# Minibinder design against phage-derived protein Gp49-like from Fibrobacter

Target sequence: MPQAVQPWEYKIAPCYSKSTAEKISKKHPQEFQNVLKNLDTYKKTLDEGVPLEQAKRTLPFVHNEQKGLLAIDQRPPKGGVQLRLYIYPQEQVRIIHLTSIGDKQSQQKDIKAGHQFIQTL

Starting binder: MKKQIRRLQRLIRRLEKNPRLGKRALRRYLRYFKKYKKSGGKDKKVLIKMKVALWFVYQDGLESKDIIEFLDDVLNGRDTPRNRRLR

Here is the predicted structure of the unmutated complex.
């Protein structure tokens, strides 16, 4: 029997804006919930022992934003908006860092913030 | 319903003593929880808002093991003794 792996943990990165997330969650609650559900699926996949590169390739809602940064997407409801949660899975300590959440207009800013955060680790 | 609300209010007071918790998020969750129960558990739009509010309580409590375990049970819909006492 394979030995059980220790679960991954979430951590809020300093660049993550709680006020932005709260505003988005009030305006787009369904899209926000859809992203959270996909994040939970991603974590469970890693907790089952799936390697990071395989999870990235096989989960359709995971987007590679280079330098280890990932975006957790969702399929918006009719008339809904694109919403992406940016994360960095730090394998050495098994921590999924949440770096920002944003829409299409904030995408470049979100990616830049995530890359800058990763450089501090 | 009045008994369940009292239990939630006691939980809120215990959690309000923890300076790391988002008291605003917990009050928001409680407000939506009351609306959801008034609908007889049928208002799916309020349910989504309730789950989102609970995520923010979870986000603020990531460093408290007991709160994390409780919120994880609620988020995943697990029926535990702790979760039953609060419903």
């Amino acid at each position: 029997m394979p030995q059980a792996v220790q679960p991954w943990e979430y951590k809020i990165a300093p660049c993550y804006s709680k006020s932005t997330a709260e505003k988005i969650s009030k305006k787009h609650p369904q899209e926000f919930q859809n992203v959270l559900k996909n994040l939970d699926t991603y974590k469970k996949t890693l907790d089952e022992g799936v390697p990071l590169e395989q999870a990235k390739r096989t989960l359709p809602f995971v987007h590679n934003e280079q330098k280890g940064l990932l975006a957790i997407d969702q399929r918006p409801p009719k008339g809904g908006v694109q919403l992406r949660l940016y994360i960095y899975p730090q394998e050495q300590v098994r921590i999924i860092h949440l770096t920002s959440i944003g829409d299409k207009q904030s995408q470049q800013k979100d990616i830049k913030a995530g890359h800058q955060f990763i450089q501090t680790l | 319903m009045k008994k369940q609300i009292r239990r939630l209010q006691r939980l809120i007071r215990r959690l309000e003593k923890n300076p790391r918790l988002g008291k605003r998020a917990l009050r928001r969750y409680l407000r939506y929880f009351k609306k959801y129960k008034k609908s007889g558990g049928k208002d799916k739009k309020v349910l989504i808002k309730m789950k989102v509010a609970l995520w923010f309580v979870y986000q603020d409590g990531l460093e408290s093991k007991d709160i994390i375990e409780f919120l994880d049970d609620v988020l995943n819909g697990r029926d535990t003794p702790r979760n039953r006492r609060l419903r």

All structures and binding outcomes here came from computational prediction, not measurement.

## 1. R28N, V52L, W55R

This candidate changed binder Arg28 in helix 1, and Val52 and Trp55 in helix 2. The starting design had no reliable placement on the target, so their contacts were unknown. In a word, the predicted result was worse. The candidate found no dependable pose either, leaving the drop unexplained.

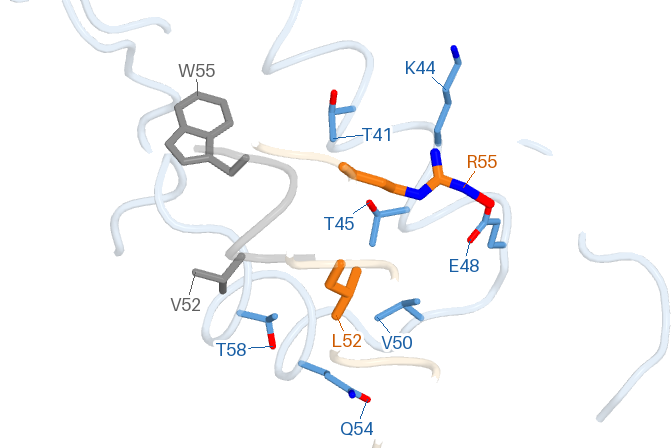
W55R and V52L near target Thr41, Lys44 and Gln54, with the old binder overlaid on the new pose (old side chains gray, new ones orange, target residues blue). These views use one predicted model apiece and draw its polar contacts as dashes; a bond that most other predictions lack is treated as absent in the text.

## 2. R28K, W55Y

Binder Arg28 kept its charge as lysine, and Trp55 became a smaller aromatic; neither had known partners. According to the prediction, this candidate bound less well than the running best. Its placement remained uncertain, so no contact could account for that.

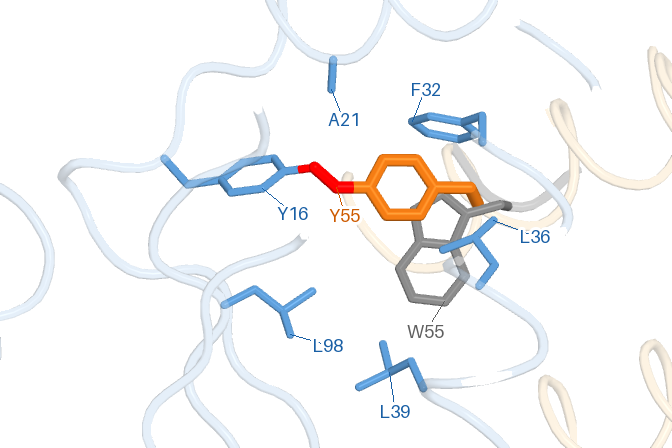
W55Y with target Phe32, Leu36, Leu39 and Leu98.

## 3. I48F, F56D, Y58F

These mutations replaced binder Ile48, Phe56 and Tyr58, all in helix 2 and all without assignable contacts. Predicted affinity went down. Again there was no trustworthy pose to interpret, and the starting design remained the running best.

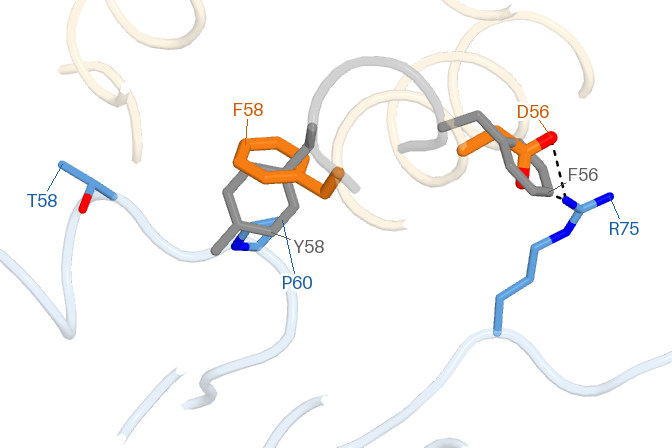
F56D and Y58F near target Thr58, Pro60 and Arg75, with the old binder overlaid on the new pose.

## 4. Q59L, D60E, R85L

Binder Gln59 and Asp60 lay in helix 2 and Arg85 in helix 3, with no established partners. Here the mutations raised predicted binding, and all were carried forward.

A well-defined pose emerged. Binder Leu59 packed against the target's strand residues Ile12 and Leu98. Binder Glu60 formed a salt bridge with target Lys18, though it also lay near the like-charged Glu22, while binder Leu85 made no lasting contact. A nonpolar side chain on a nonpolar patch, next to a charge pair, plausibly anchored helix 2.

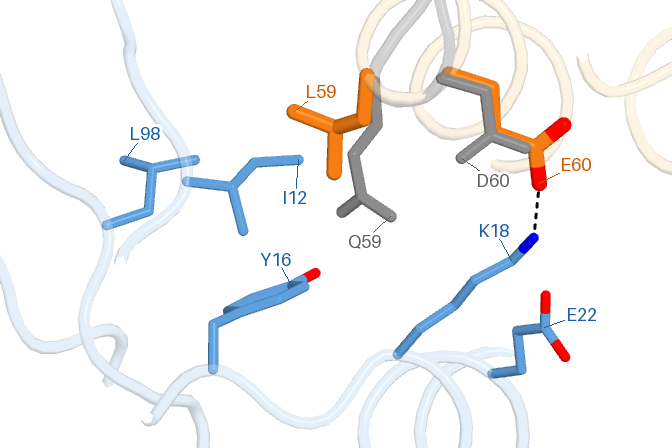
Q59L and D60E with target Ile12, Lys18, Glu22 and Leu98.

## 5. R28Y, D72E, L75N

Binder Arg28 had hydrogen-bonded to target Ser25 and rested against Lys26; binder Asp72 and Leu75, in helix 2, had no stable partners. Of note, the mutations weakened predicted affinity. The pose became uncertain. Losing arginine's long, charged reach toward the target helix may have contributed.

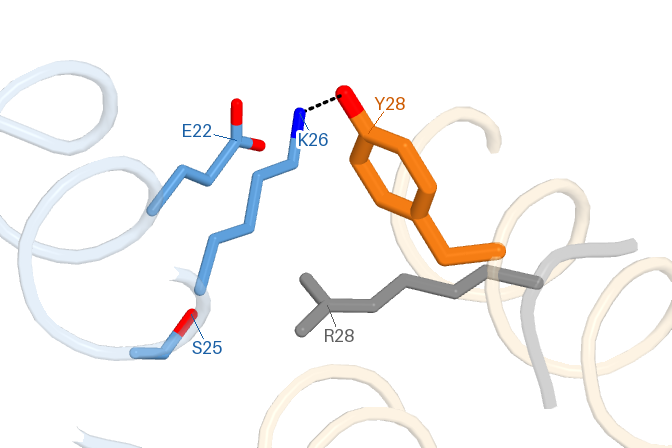
R28Y with target Glu22, Ser25 and Lys26.

## 6. I48V, F56K, N76P

Binder Ile48 had touched target Pro29, Gln30 and Gln33, and binder Phe56 had covered target Ala21, Glu22, Ser25 and Phe32. Binder Asn76 had no regular contact. Per the model, the mutations probably lowered affinity by a wide margin.

No reliable pose survived. Lysine would have put a charge where a ring had packed, and proline could have distorted the end of helix 2.

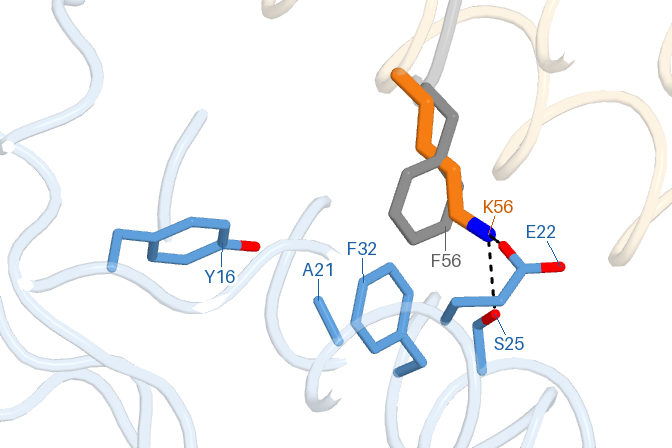
F56K with target Ala21, Glu22, Ser25 and Phe32.

## 7. I48H, L62F

Binder Ile48 had sat against target Pro29, Gln30 and Gln33, and binder Leu62, further along helix 2, against target Tyr10. Summed up briefly, the prediction was much worse. The binder lost its defined placement, perhaps because one or both rings were too bulky for these sites.

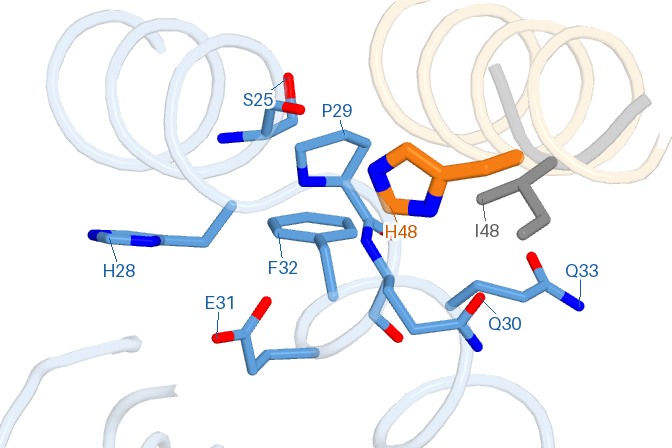
I48H near target Pro29, Gln30 and Gln33, with the candidate overlaid on the earlier pose.

## 8. R28S, F56D, L75R

These mutations replaced binder Arg28, which had met target Ser25 and Lys26; binder Phe56, which had lain over the target's Ala21–Phe32 patch; and binder Leu75, which had no steady partner. According to the prediction, the candidate bound far less well than the running best.

Its pose was unresolved. Aspartate at 56 would have given up aromatic packing and brought a negative charge near target Glu22, while serine at 28 probably fell short of the target.

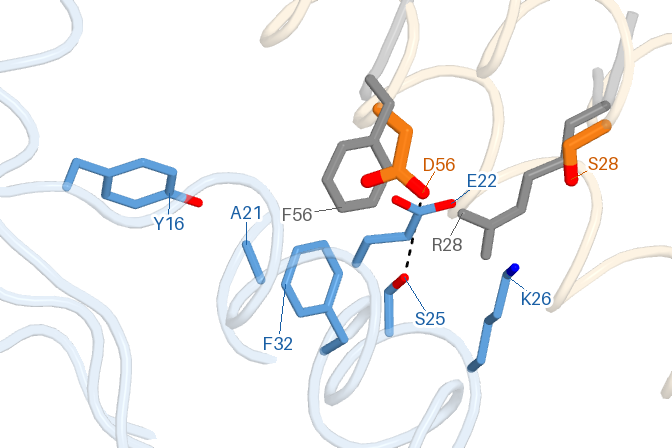
F56D and R28S with target Glu22, Ser25, Lys26 and Phe32.

## 9. K51E, V52K, N76L

In helix 2, binder Lys51 had leaned on target Gln33, and binder Val52 on target Phe32 and Gln33. Binder Asn76 had no consistent contact. Predicted affinity fell sharply. No dependable pose remained; a long, charged lysine was probably a poor substitute for valine against the target's phenylalanine.

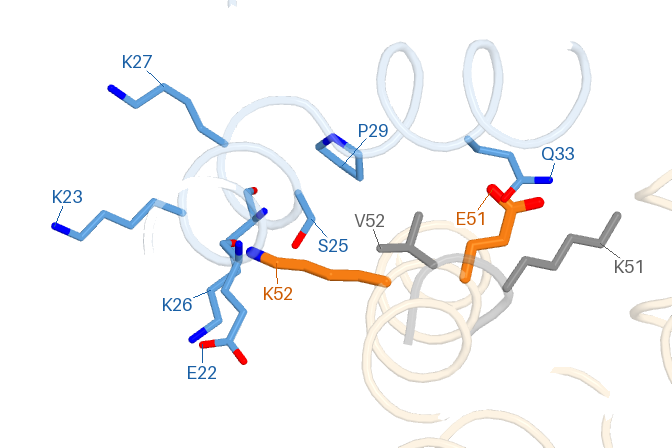
V52K and K51E near target Lys26, Pro29 and Gln33, with the candidate overlaid on the earlier pose.

## 10. K51E, W55Y, Y58V

Binder Trp55 had spanned target Tyr10, Phe32, Leu36, Leu39 and Leu98. Binder Lys51 had touched target Gln33, and binder Tyr58 had met target Tyr10. Here the mutations greatly lowered predicted binding.

The placement became unreliable. Shrinking both aromatics likely left the hydrophobic surface underfilled, although the charge reversal at 51 could also have mattered.

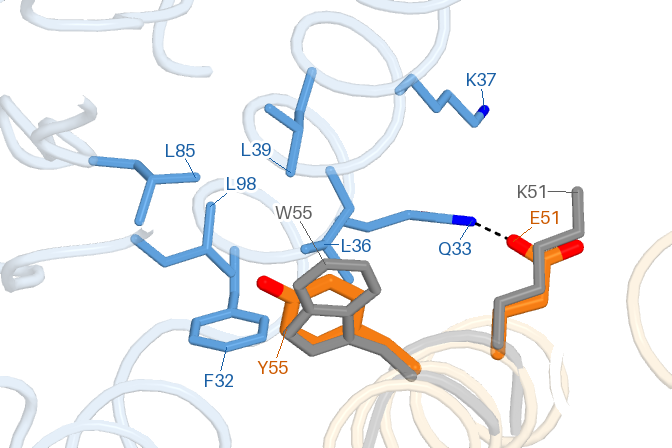
W55Y and K51E with target Phe32, Gln33, Leu36, Leu39 and Leu98.

## 11. K49L, F56D, L75Y

In helix 2, binder Lys49 had contacted target Pro29, and binder Phe56 the target's Ala21, Glu22, Ser25 and Phe32. Binder Leu75 had no fixed partner. The mutations, notably, weakened predicted affinity, and the pose was again uncertain. Every candidate with a charge at 56 had fared worse, suggesting a need for nonpolar packing, though none changed that position alone.

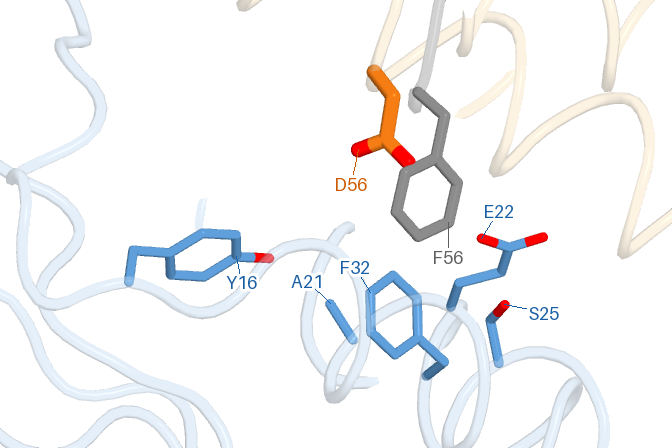
F56D with target Ala21, Glu22, Ser25 and Phe32.

## 12. M1S, P19R, E63D

Binder Met1 at the N-terminus, Pro19 in helix 1 and Glu63 in helix 2 had all lacked stable target contacts. Per the model, the mutations probably boosted affinity substantially, and this candidate became the running best.

Binder Asp63 packed against target Ile12 and formed a salt bridge with Lys18, while binder Ser1 and Arg19 stayed unengaged. Binder Asn18 gained a hydrogen bond to target Lys18. Binder Arg28 traded its bond to target Ser25 for a salt bridge with Glu22, albeit near the positive Lys26. Binder Glu60 no longer sat close to target Glu22, and binder Trp55 lost target Phe32. Better charge pairing was a likely cause, and removing the proline may have helped helix 1 settle.

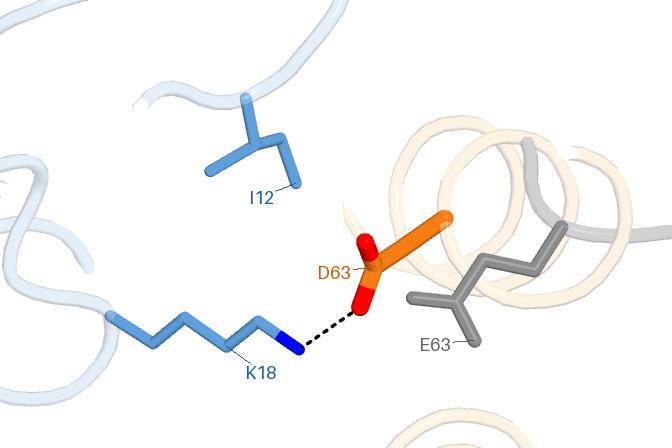
E63D with target Ile12 and Lys18.

## 13. R24K, I48L

Binder Arg24, in helix 1, had formed a salt bridge with target Glu22, and binder Ile48 had touched target Pro29, Gln30 and Gln33. In two words, the predicted outcome was far worse.

Both replacements kept those contacts, but binder Lys24 also lay near target Lys26. Binder Lys49 lost target Pro29 and binder Val52 lost target Gln33, while binder Trp55 regained target Phe32. Repulsion and looser packing may have contributed, but hardly explained so large a drop.

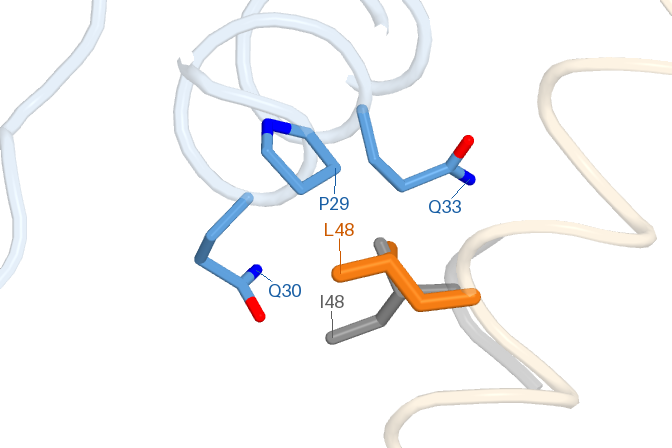
I48L with target Pro29, Gln30 and Gln33.

## 14. I48T, L62V, D66S

Along helix 2, binder Ile48 had met target Pro29, Gln30 and Gln33, binder Leu62 had met target Tyr10, and binder Asp66 had only grazed target Lys11. According to the prediction, this candidate bound better than the running best, which it replaced.

Binder Thr48 kept the packing and added a hydrogen bond to target Gln30. Binder Val62 still touched target Tyr10, and binder Ser66 settled against target Lys11. Binder Lys65 gained a salt bridge with target Glu9, and binder Arg82 a backbone hydrogen bond to target Lys11. Threonine's compact shape and hydroxyl seemed to suit the glutamine-lined site, though its share of the gain was not isolated.

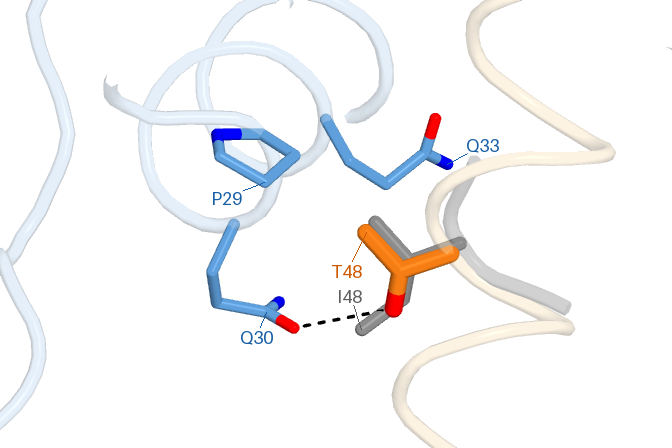
I48T with target Pro29, Gln30 and Gln33.

## 15. Q9E, N18S, L75M

In helix 1, binder Asn18 had hydrogen-bonded to target Lys18; binder Gln9 and Leu75 had no persistent contacts. Predicted affinity stayed about the same, and the mutations were not kept.

None of the new residues engaged the target. Binder Trp55 lost target Phe32, and binder Ser66 and Arg82 lost their contacts with target Lys11. These interactions, like the Asn18 bond, appeared dispensable here.

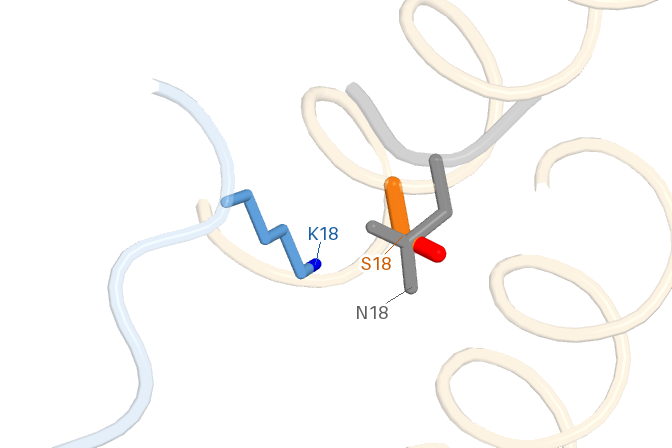
N18S with target Lys18.

## 16. I5L, E16K, Y29F

Binder Ile5, Glu16 and Tyr29 all lay in helix 1 without steady target contacts. Here the mutations lowered predicted binding.

The replacements did not engage the target either, yet the pose shifted. Binder Trp55 picked up target Gln33 and Lys37, and binder Tyr58 hydrogen-bonded to target Tyr10. Binder Asn18 lost target Lys18, and binder Thr48 lost target Gln30. The effect was presumably indirect, through how helix 1 sat within the binder.

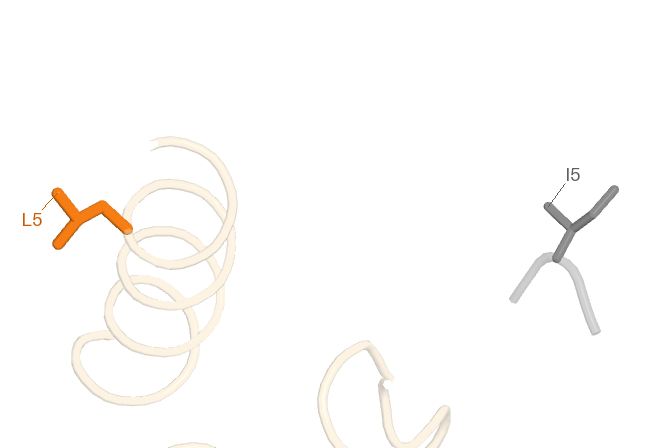
I5L, with the old binder overlaid on the new pose and no target residue near enough to draw.

## 17. L21Y, L85Y

Binder Leu21, in helix 1, had only brushed target Lys18, while binder Leu85, in helix 3, had by now come to rest on target His97. Of note, the mutations improved predicted affinity, and both were kept.

Binder Tyr21 packed against target Lys18, Ser19 and Glu22, and binder Tyr85 against target Lys11, His97 and Phe117. Binder Ser66 gained a hydrogen bond to target Lys11, although binder Trp55 lost target Phe32 and Leu98, and binder Leu59 lost target Tyr16. Tyrosine's broad ring and polar tip probably covered these mixed surfaces better than leucine.

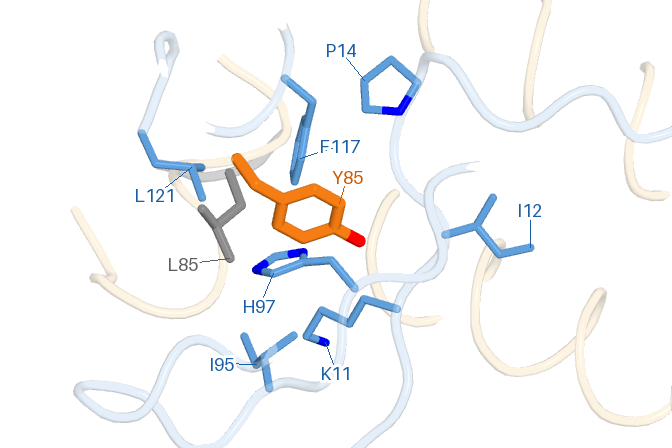
L85Y with target Lys11, His97 and Phe117.

## What the predictions favored

Candidate 17 was the best overall, with a well-defined interface and far better predicted binding than the start.

Final binder: SKKQIRRLQRLIRRLEKNRRYGKRALRRYLRYFKKYKKSGGKDKKVLTKMKVALWFVYLEGVDSKSIIEFLDDVLNGRDTPRNRYLR

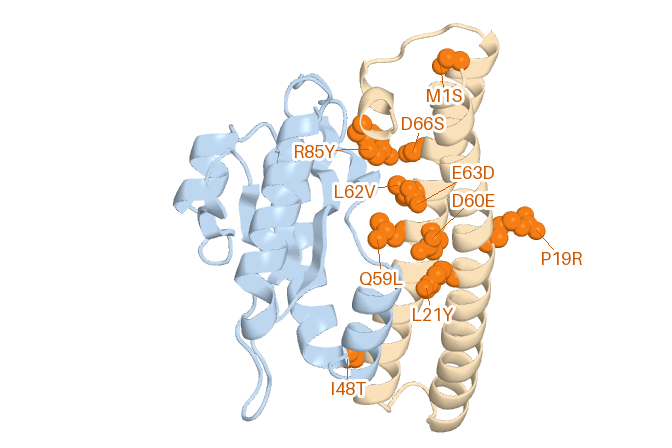
The final complex, with the target pale blue, the binder pale orange and side chains that differ from the start as orange spheres.

The predictions favored a nonpolar core on binder helix 2: Val52 and Phe56 against target Phe32, the large Trp55 across target Tyr10, Leu36 and Leu39, Tyr58 beside target Tyr10, and Leu59 on target Ile12 and Leu98. Around it, they favored complementary charges, with binder Asp63 at target Lys18, binder Arg24 and Arg28 at target Glu22, and binder Arg82 at target Glu9. The edges suited small hydroxyl-bearing residues at binder positions 48 and 66, and tyrosines at 21 and 85.

Mutations always came in groups, so individual preferences remained inferences. Still, the predictions argued against charges at binder positions 52 and 56, smaller residues at 55 and 58, glutamate at 51, histidine or leucine at 48, and replacing either arginine facing target Glu22.